Mutating a minibinder against a DUF1127 protein

The target is a DUF1127 domain-containing protein from Caulobacteraceae: MAGWVIAVLLERPGARAPARRYFAVGRAERAEAEWTAVDMAIGLGEQVCASPVGGQEPVEAMAELSAARMKTLGLAPGERRDLGELRPRRWLSR

The starting minibinder is: MEEEVERIFEEAIRAAKEGNKEALELLVSAFEKFGGRLPRKLRQRLRWLGWAAKEEEGISSEVLVKKIEEVKERFLEFFRRRQ

Predicted starting complex, target first:
């Protein structure tokens, strides 16, 4: 069982630059994890950027998580977790 | 409007069960005709689902059908609450 850490680029009213939000998704299929992260961002009331901004993609798979890493990090299979807007270094390290 | 929305979703679901990922493009195009009549959250969900379905290692047909059904249910809940 594998998972993904996905970054979603968000437009914010009144902000001069987009924000980046991170999600962990316990689904092996990359595209499913990417859509799941977008779905989560939309559910939070955010607007996902329609195109790249400053070289950053609107949706980006940052890391694949092995089953062992998921167990260590406490991500259950099928779980969806909002990691916030700070780069989640623990989730992105090997 | 609700009846037309249900028909469009049913057509997309049927096509997805047959493995036709182009049905998502038709679904997105059909809802673009509703523009400002559609909730922003639902428009975003549909557009990004279409994108995910077209990736080289994209969503399998089985998962795609499940996701379309989930979006359909959110759409129907939206209309029920507006009664």
């Amino acid at each position: 069982m594998a998972g993904w850490v996905i970054a979603v680029l968000l437009e914010r009213p009144g902000a001069r630059a987009p924000a980046r939000r991170y999600f962990a998704v316990g689904r092996a299929e990359r595209a499913e994890a990417e859509w799941t992260a977008v779905d989560m961002a939309i559910g939070l009331g955010e607007q996902v950027c329609a195109s790249p901004v400053g070289g950053q993609e609107p949706v980006e798979a940052m890391a694949e998580l092995s089953a062992a890493r998921m167990k260590t990090l406490g991500l259950a299979p099928g779980e969806r977790r909002d990691l916030g807007e700070l780069r989640p270094r623990r989730w992105l390290s090997r | 409007m609700e009846e037309e929305v249900e028909r469009i979703f049913e057509e997309a679901i049927r096509a997805a069960k047959e493995g036709n990922k182009e049905a998502l493009e038709l679904l997105v195009s059909a809802f673009e005709k509703f523009g400002g009549r559609l909730p922003r959250k639902l428009r975003q969900r549909l557009r990004w689902l279409g994108w995910a379905a077209k990736e080289e290692e994209g969503i399998s047909s089985e998962v795609l059908v499940k996701k379309i059904e989930e979006v359909k249910e959110r759409f129907l809940e939206f209309f029920r609450r507006r009664q």

All structures and binding outcomes here are computed, not measured.

1. Which way does predicted binding move with the binder mutation W51->Y? Result: Downward, so the starting design remains the template, the best so far. Binder W51 rests against target E34 and V59, whereas the variant cannot be placed reliably. The smaller ring may cover that patch less well.

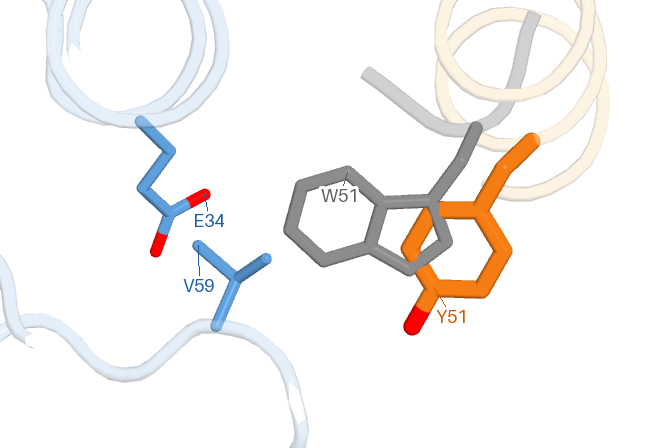
W51->Y laid onto the template's pose near target E34 and V59, with the old side chain gray, the new one orange and target residues blue. These views use one predicted model apiece and draw its polar contacts as dashes; the text follows the consensus of the predictions, so the two can differ.

2. Is predicted binding stronger or weaker with R45->Y, K54->Q and K67->M? Result: Stronger, and this becomes the template. Binder Y45 trades a salt bridge to target D39 for a hydrogen bond, keeps target I42 and adds W35. Binder M67 stays against target W35, giving up both a salt bridge to E32 and a like-charge approach to R80. Position 54 makes no lasting contact either way. The pose shifts, taking binder W48 off target V48, P58 and V59 and onto W35. Better burial of W35 may explain the gain, but no mutation is isolated.

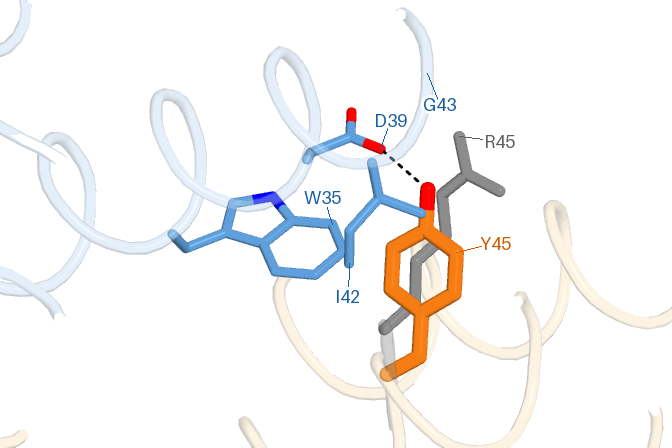
R45->Y beside target W35, D39, I42 and G43.

3. What is the net effect of K41->Q, Q44->M and R47->K on modelled binding? Result: A large net loss, with no dependable binding mode. In the template, binder K41 and Q44 touch target I42, Q44 hydrogen-bonds to the target backbone at E46 and V48, and binder R47 also bonds to V48. Methionine cannot replace the amide's hydrogen bonds, though any of the mutations could contribute.

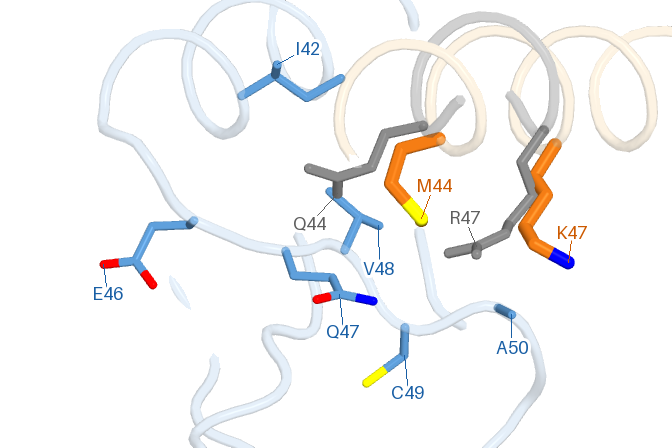
Q44->M and R47->K near target I42 and E46 through A50.

4. How would you describe the predicted impact of K41->R and Q44->L? Result: Strongly negative, most likely; the variant has no clear placement. Arginine preserves the charge beside target I42, but leucine cannot hydrogen-bond to the target backbone. That makes binder position 44 the likelier cause, without proving it.

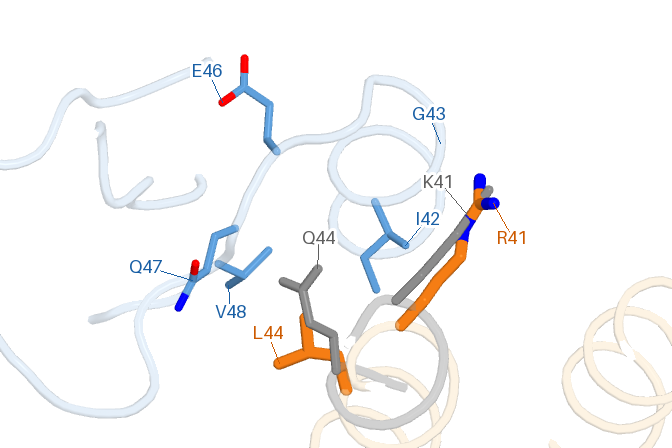
K41->R and Q44->L near target I42, E46, Q47 and V48.

5. Where does M67->E stand against the template in predicted binding? Result: Far behind. Binder M67 lies against target W35, and with glutamate no convincing complex emerges. A carboxylate probably suits the indole surface poorly and may repel nearby target E32.

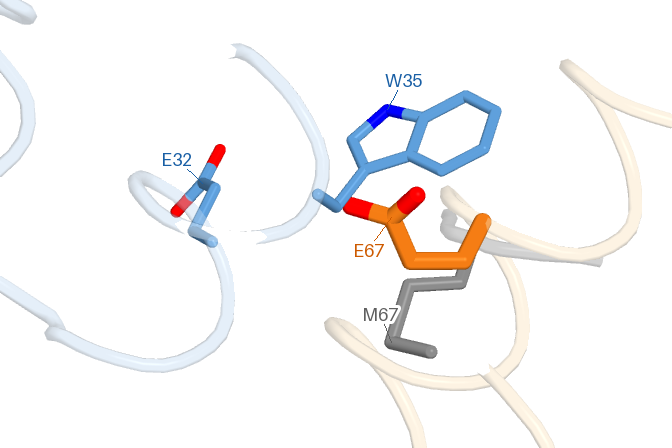
M67->E laid onto the template's pose beside target E32 and W35.

6. Which way does computed binding move with I59->M? Result: Nowhere; it stays about flat, and the template is kept. Binder I59, in a loop, only grazes target E29 and A31, and methionine makes no consistent contact, so little seems to be at stake.

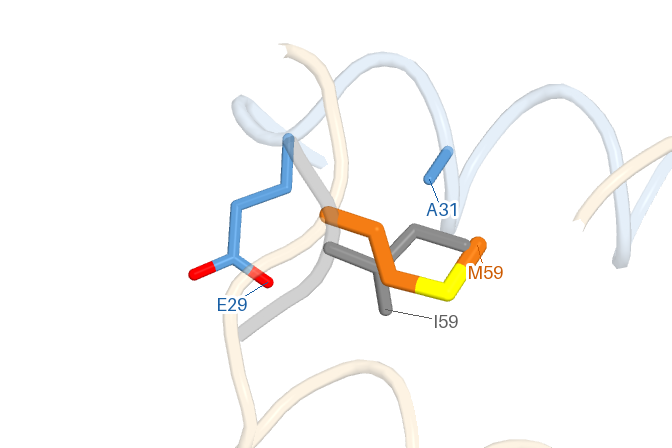
I59->M near target E29 and A31.

7. Is binding expected to be stronger or weaker with R74->N? Result: Much weaker, with no trustworthy pose. Binder R74, on helix 4, forms a salt bridge with target D39. Short, neutral asparagine presumably lacks both the reach and the charge.

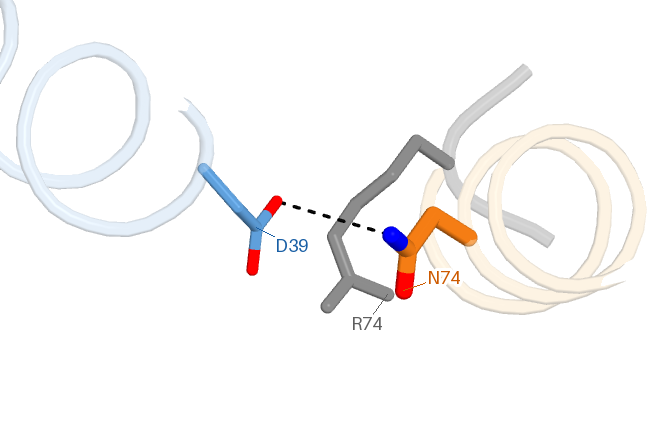
R74->N with target D39.

8. What net effect do A15->L and W48->Y have on predicted binding? Result: A large net gain, and both enter the template. Binder Y48, on helix 3, keeps contact with target W35 and V38, adds V59 and hydrogen-bonds to the W35 backbone. Binder S60 also gains a hydrogen bond to target E29. A ring with a hydroxyl plausibly fits this site well. Position 15, on helix 1, stays off the target, but an indirect contribution cannot be excluded.

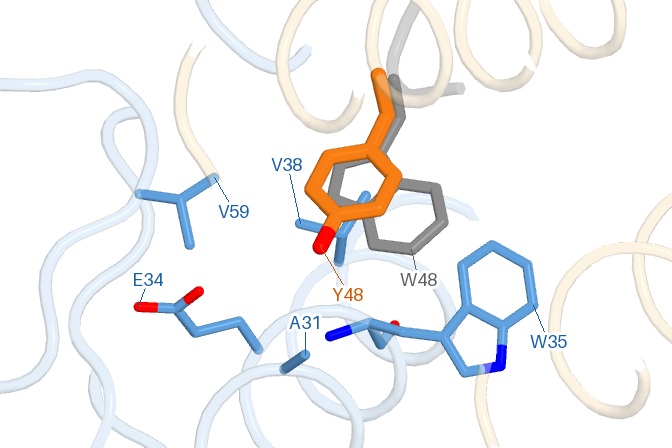
W48->Y among target A31, E34, W35, V38 and V59.

9. What impact are Y45->R, E56->R and V71->L predicted to have? Result: Very negative, most likely. Binder R45 forms a salt bridge with target D39. Binder R56, at a previously unengaged position, pairs with target E34 but approaches positive R30. Binder L71 only brushes target W35, where valine sat snugly, and binder Y48 loses its bond to that residue's backbone. Disruption around W35 may outweigh the new salt bridges.

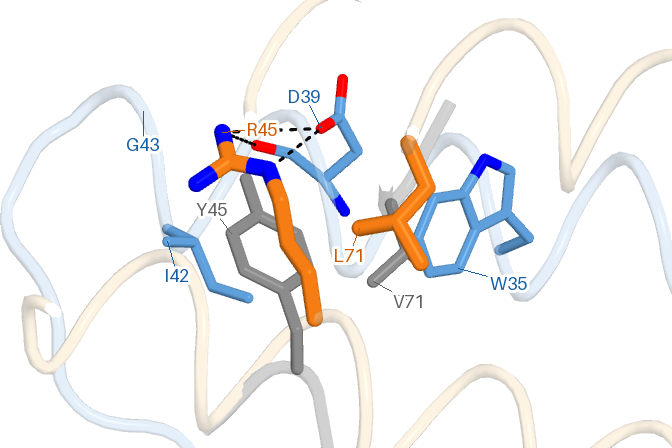
Y45->R and V71->L near target W35, D39, I42 and G43.

10. Where does R47->E stand relative to the template in modelled binding? Result: Far behind, with its placement uncertain. Binder R47 leans on target A50, a contact that hardly explains so large a loss. Reversing the charge near an acidic target face may matter.

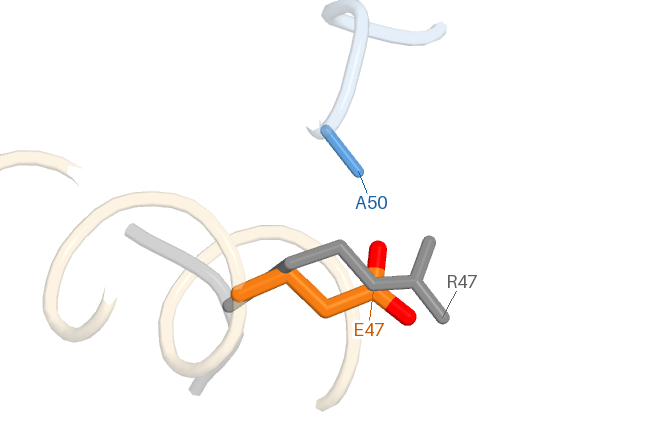
R47->E beside target A50.

11. In which direction do Y45->F and S60->D move predicted binding? Result: Sharply downward, leaving no reliable pose. Both remove hydroxyls: binder Y45 hydrogen-bonds to target D39, and binder S60 to target E29, which aspartate might also repel. Their effects cannot be separated.

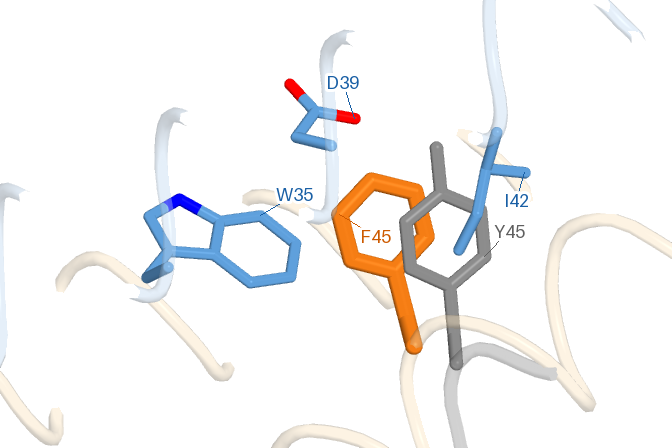
Y45->F laid onto the template's pose beside target W35, D39 and I42.

12. Which word fits computed binding with S60->Y and V63->Y, stronger or weaker? Result: Weaker. Binder position 60 loses its hydrogen bonding to target E29. Binder Y63 still touches target E29 and E32, but both it and binder I59 lose target A31. The rings may be too bulky here.

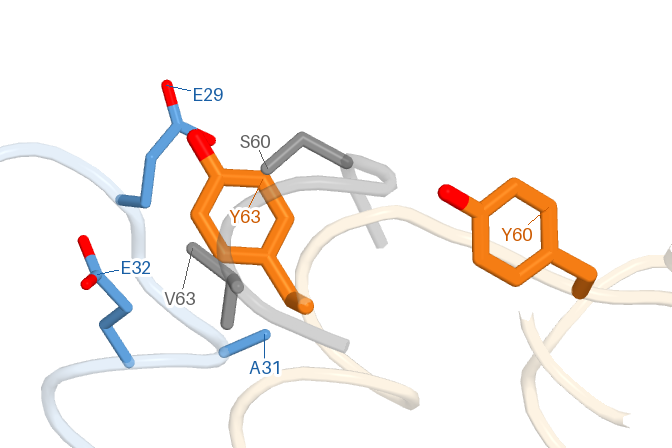
S60->Y and V63->Y near target E29, A31 and E32.

13. What is the predicted net effect of Q44->L and R47->L? Result: A large net loss, and no credible docking. Leucines replace the binder amide that bonds to the target backbone and the arginine beside target A50. This stretch appears to prefer polar partners, though neither mutation is tested alone.

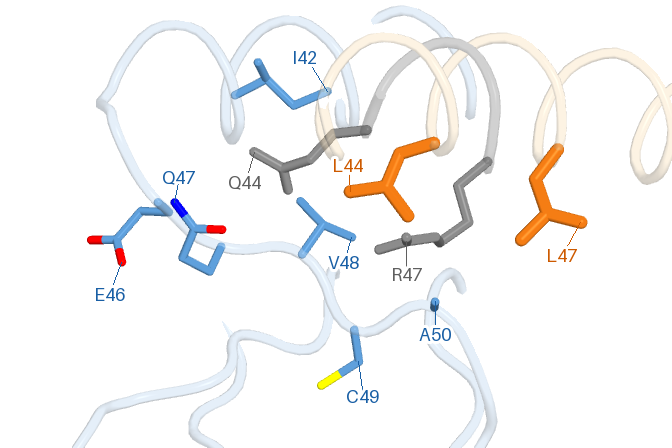
Q44->L and R47->L near target I42 and E46 through A50.

14. How would you describe the impact of R74->K on predicted binding? Result: Strongly positive, most likely, giving a new template. Binder K74 retains the salt bridge to target D39, while binder K66 comes near like-charged target R80. These contacts do not explain the gain; perhaps the smaller charged group fits better.

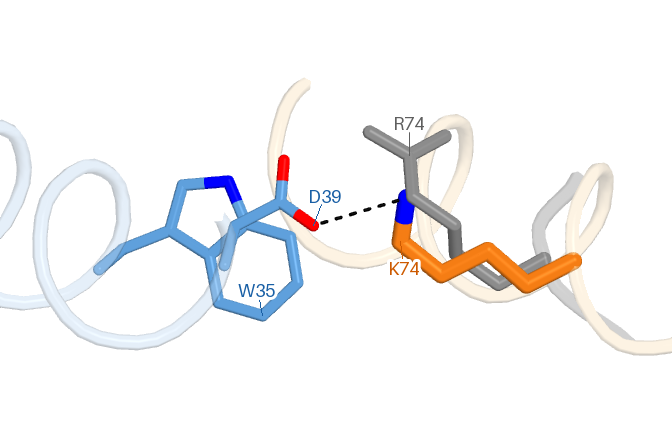
R74->K beside target W35 and D39.

15. Where does R47->E, made on this template, stand in predicted binding? Result: Far behind again. Binder R47 still meets target A50, and the glutamate variant again finds no settled position, supporting the inference that negative charge is unwelcome here.

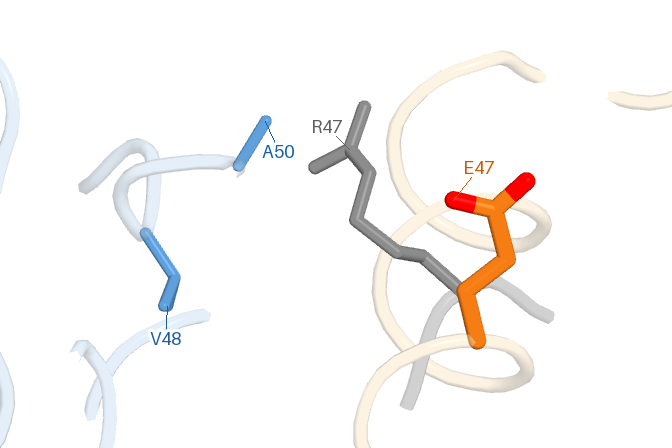
R47->E laid onto the template's pose near target V48 and A50.

16. Which way does modelled binding move with Q44->K and E55->H? Result: Steeply downward. Binder K44 bonds to the target backbone at G45 and E46 instead of E46 and V48. Binder R40 loses target Q47 and binder W51 loses target A50, although binder R47 gains a salt bridge to target E11. Position 55 has no persistent contact before or after. Lysine, which donates hydrogen bonds but cannot accept them, may be a poor substitute for the amide.

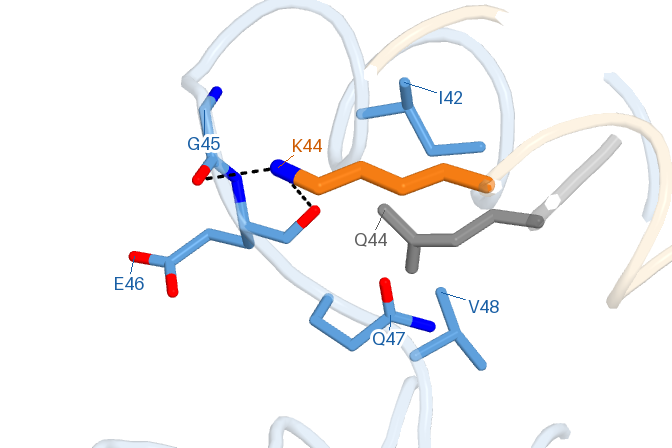
Q44->K near target I42 and G45 through V48.

The best overall is design 14, predicted to bind far better than the start. It carries A15->L, R45->Y, W48->Y, K54->Q, K67->M and R74->K: MEEEVERIFEEAIRLAKEGNKEALELLVSAFEKFGGRLPRKLRQYLRYLGWAAQEEEGISSEVLVKMIEEVKEKFLEFFRRRQ

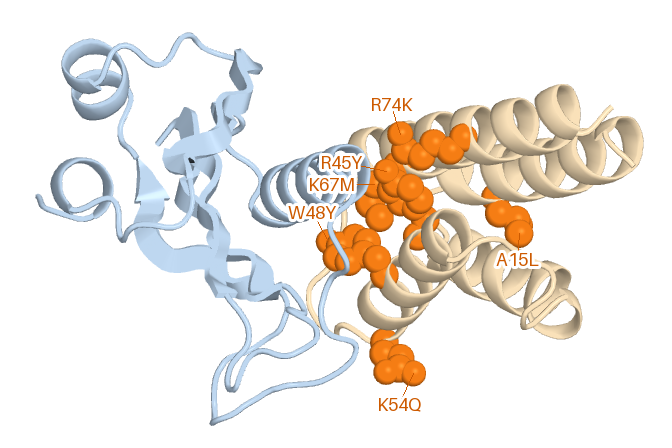
The final complex, with the target pale blue, the binder pale orange and side chains that differ from the start as orange spheres.

The predictions favor a binder whose helices 3 and 4 surround target W35, using tyrosines at 45 and 48 that both pack and hydrogen-bond, with nonpolar M67 and V71 alongside. They favor a positive charge at binder 74 facing target D39, lysine more than arginine. Elsewhere on the binder, they favor glutamine at 44 for the target backbone, arginine at 47, tryptophan at 51, and compact S60 and V63 near target E29, though several of these preferences rest on combined mutations. They disfavor glutamate at binder 47 or 67, a short neutral side chain at 74, and extra salt bridges that come at the cost of the fit around target W35.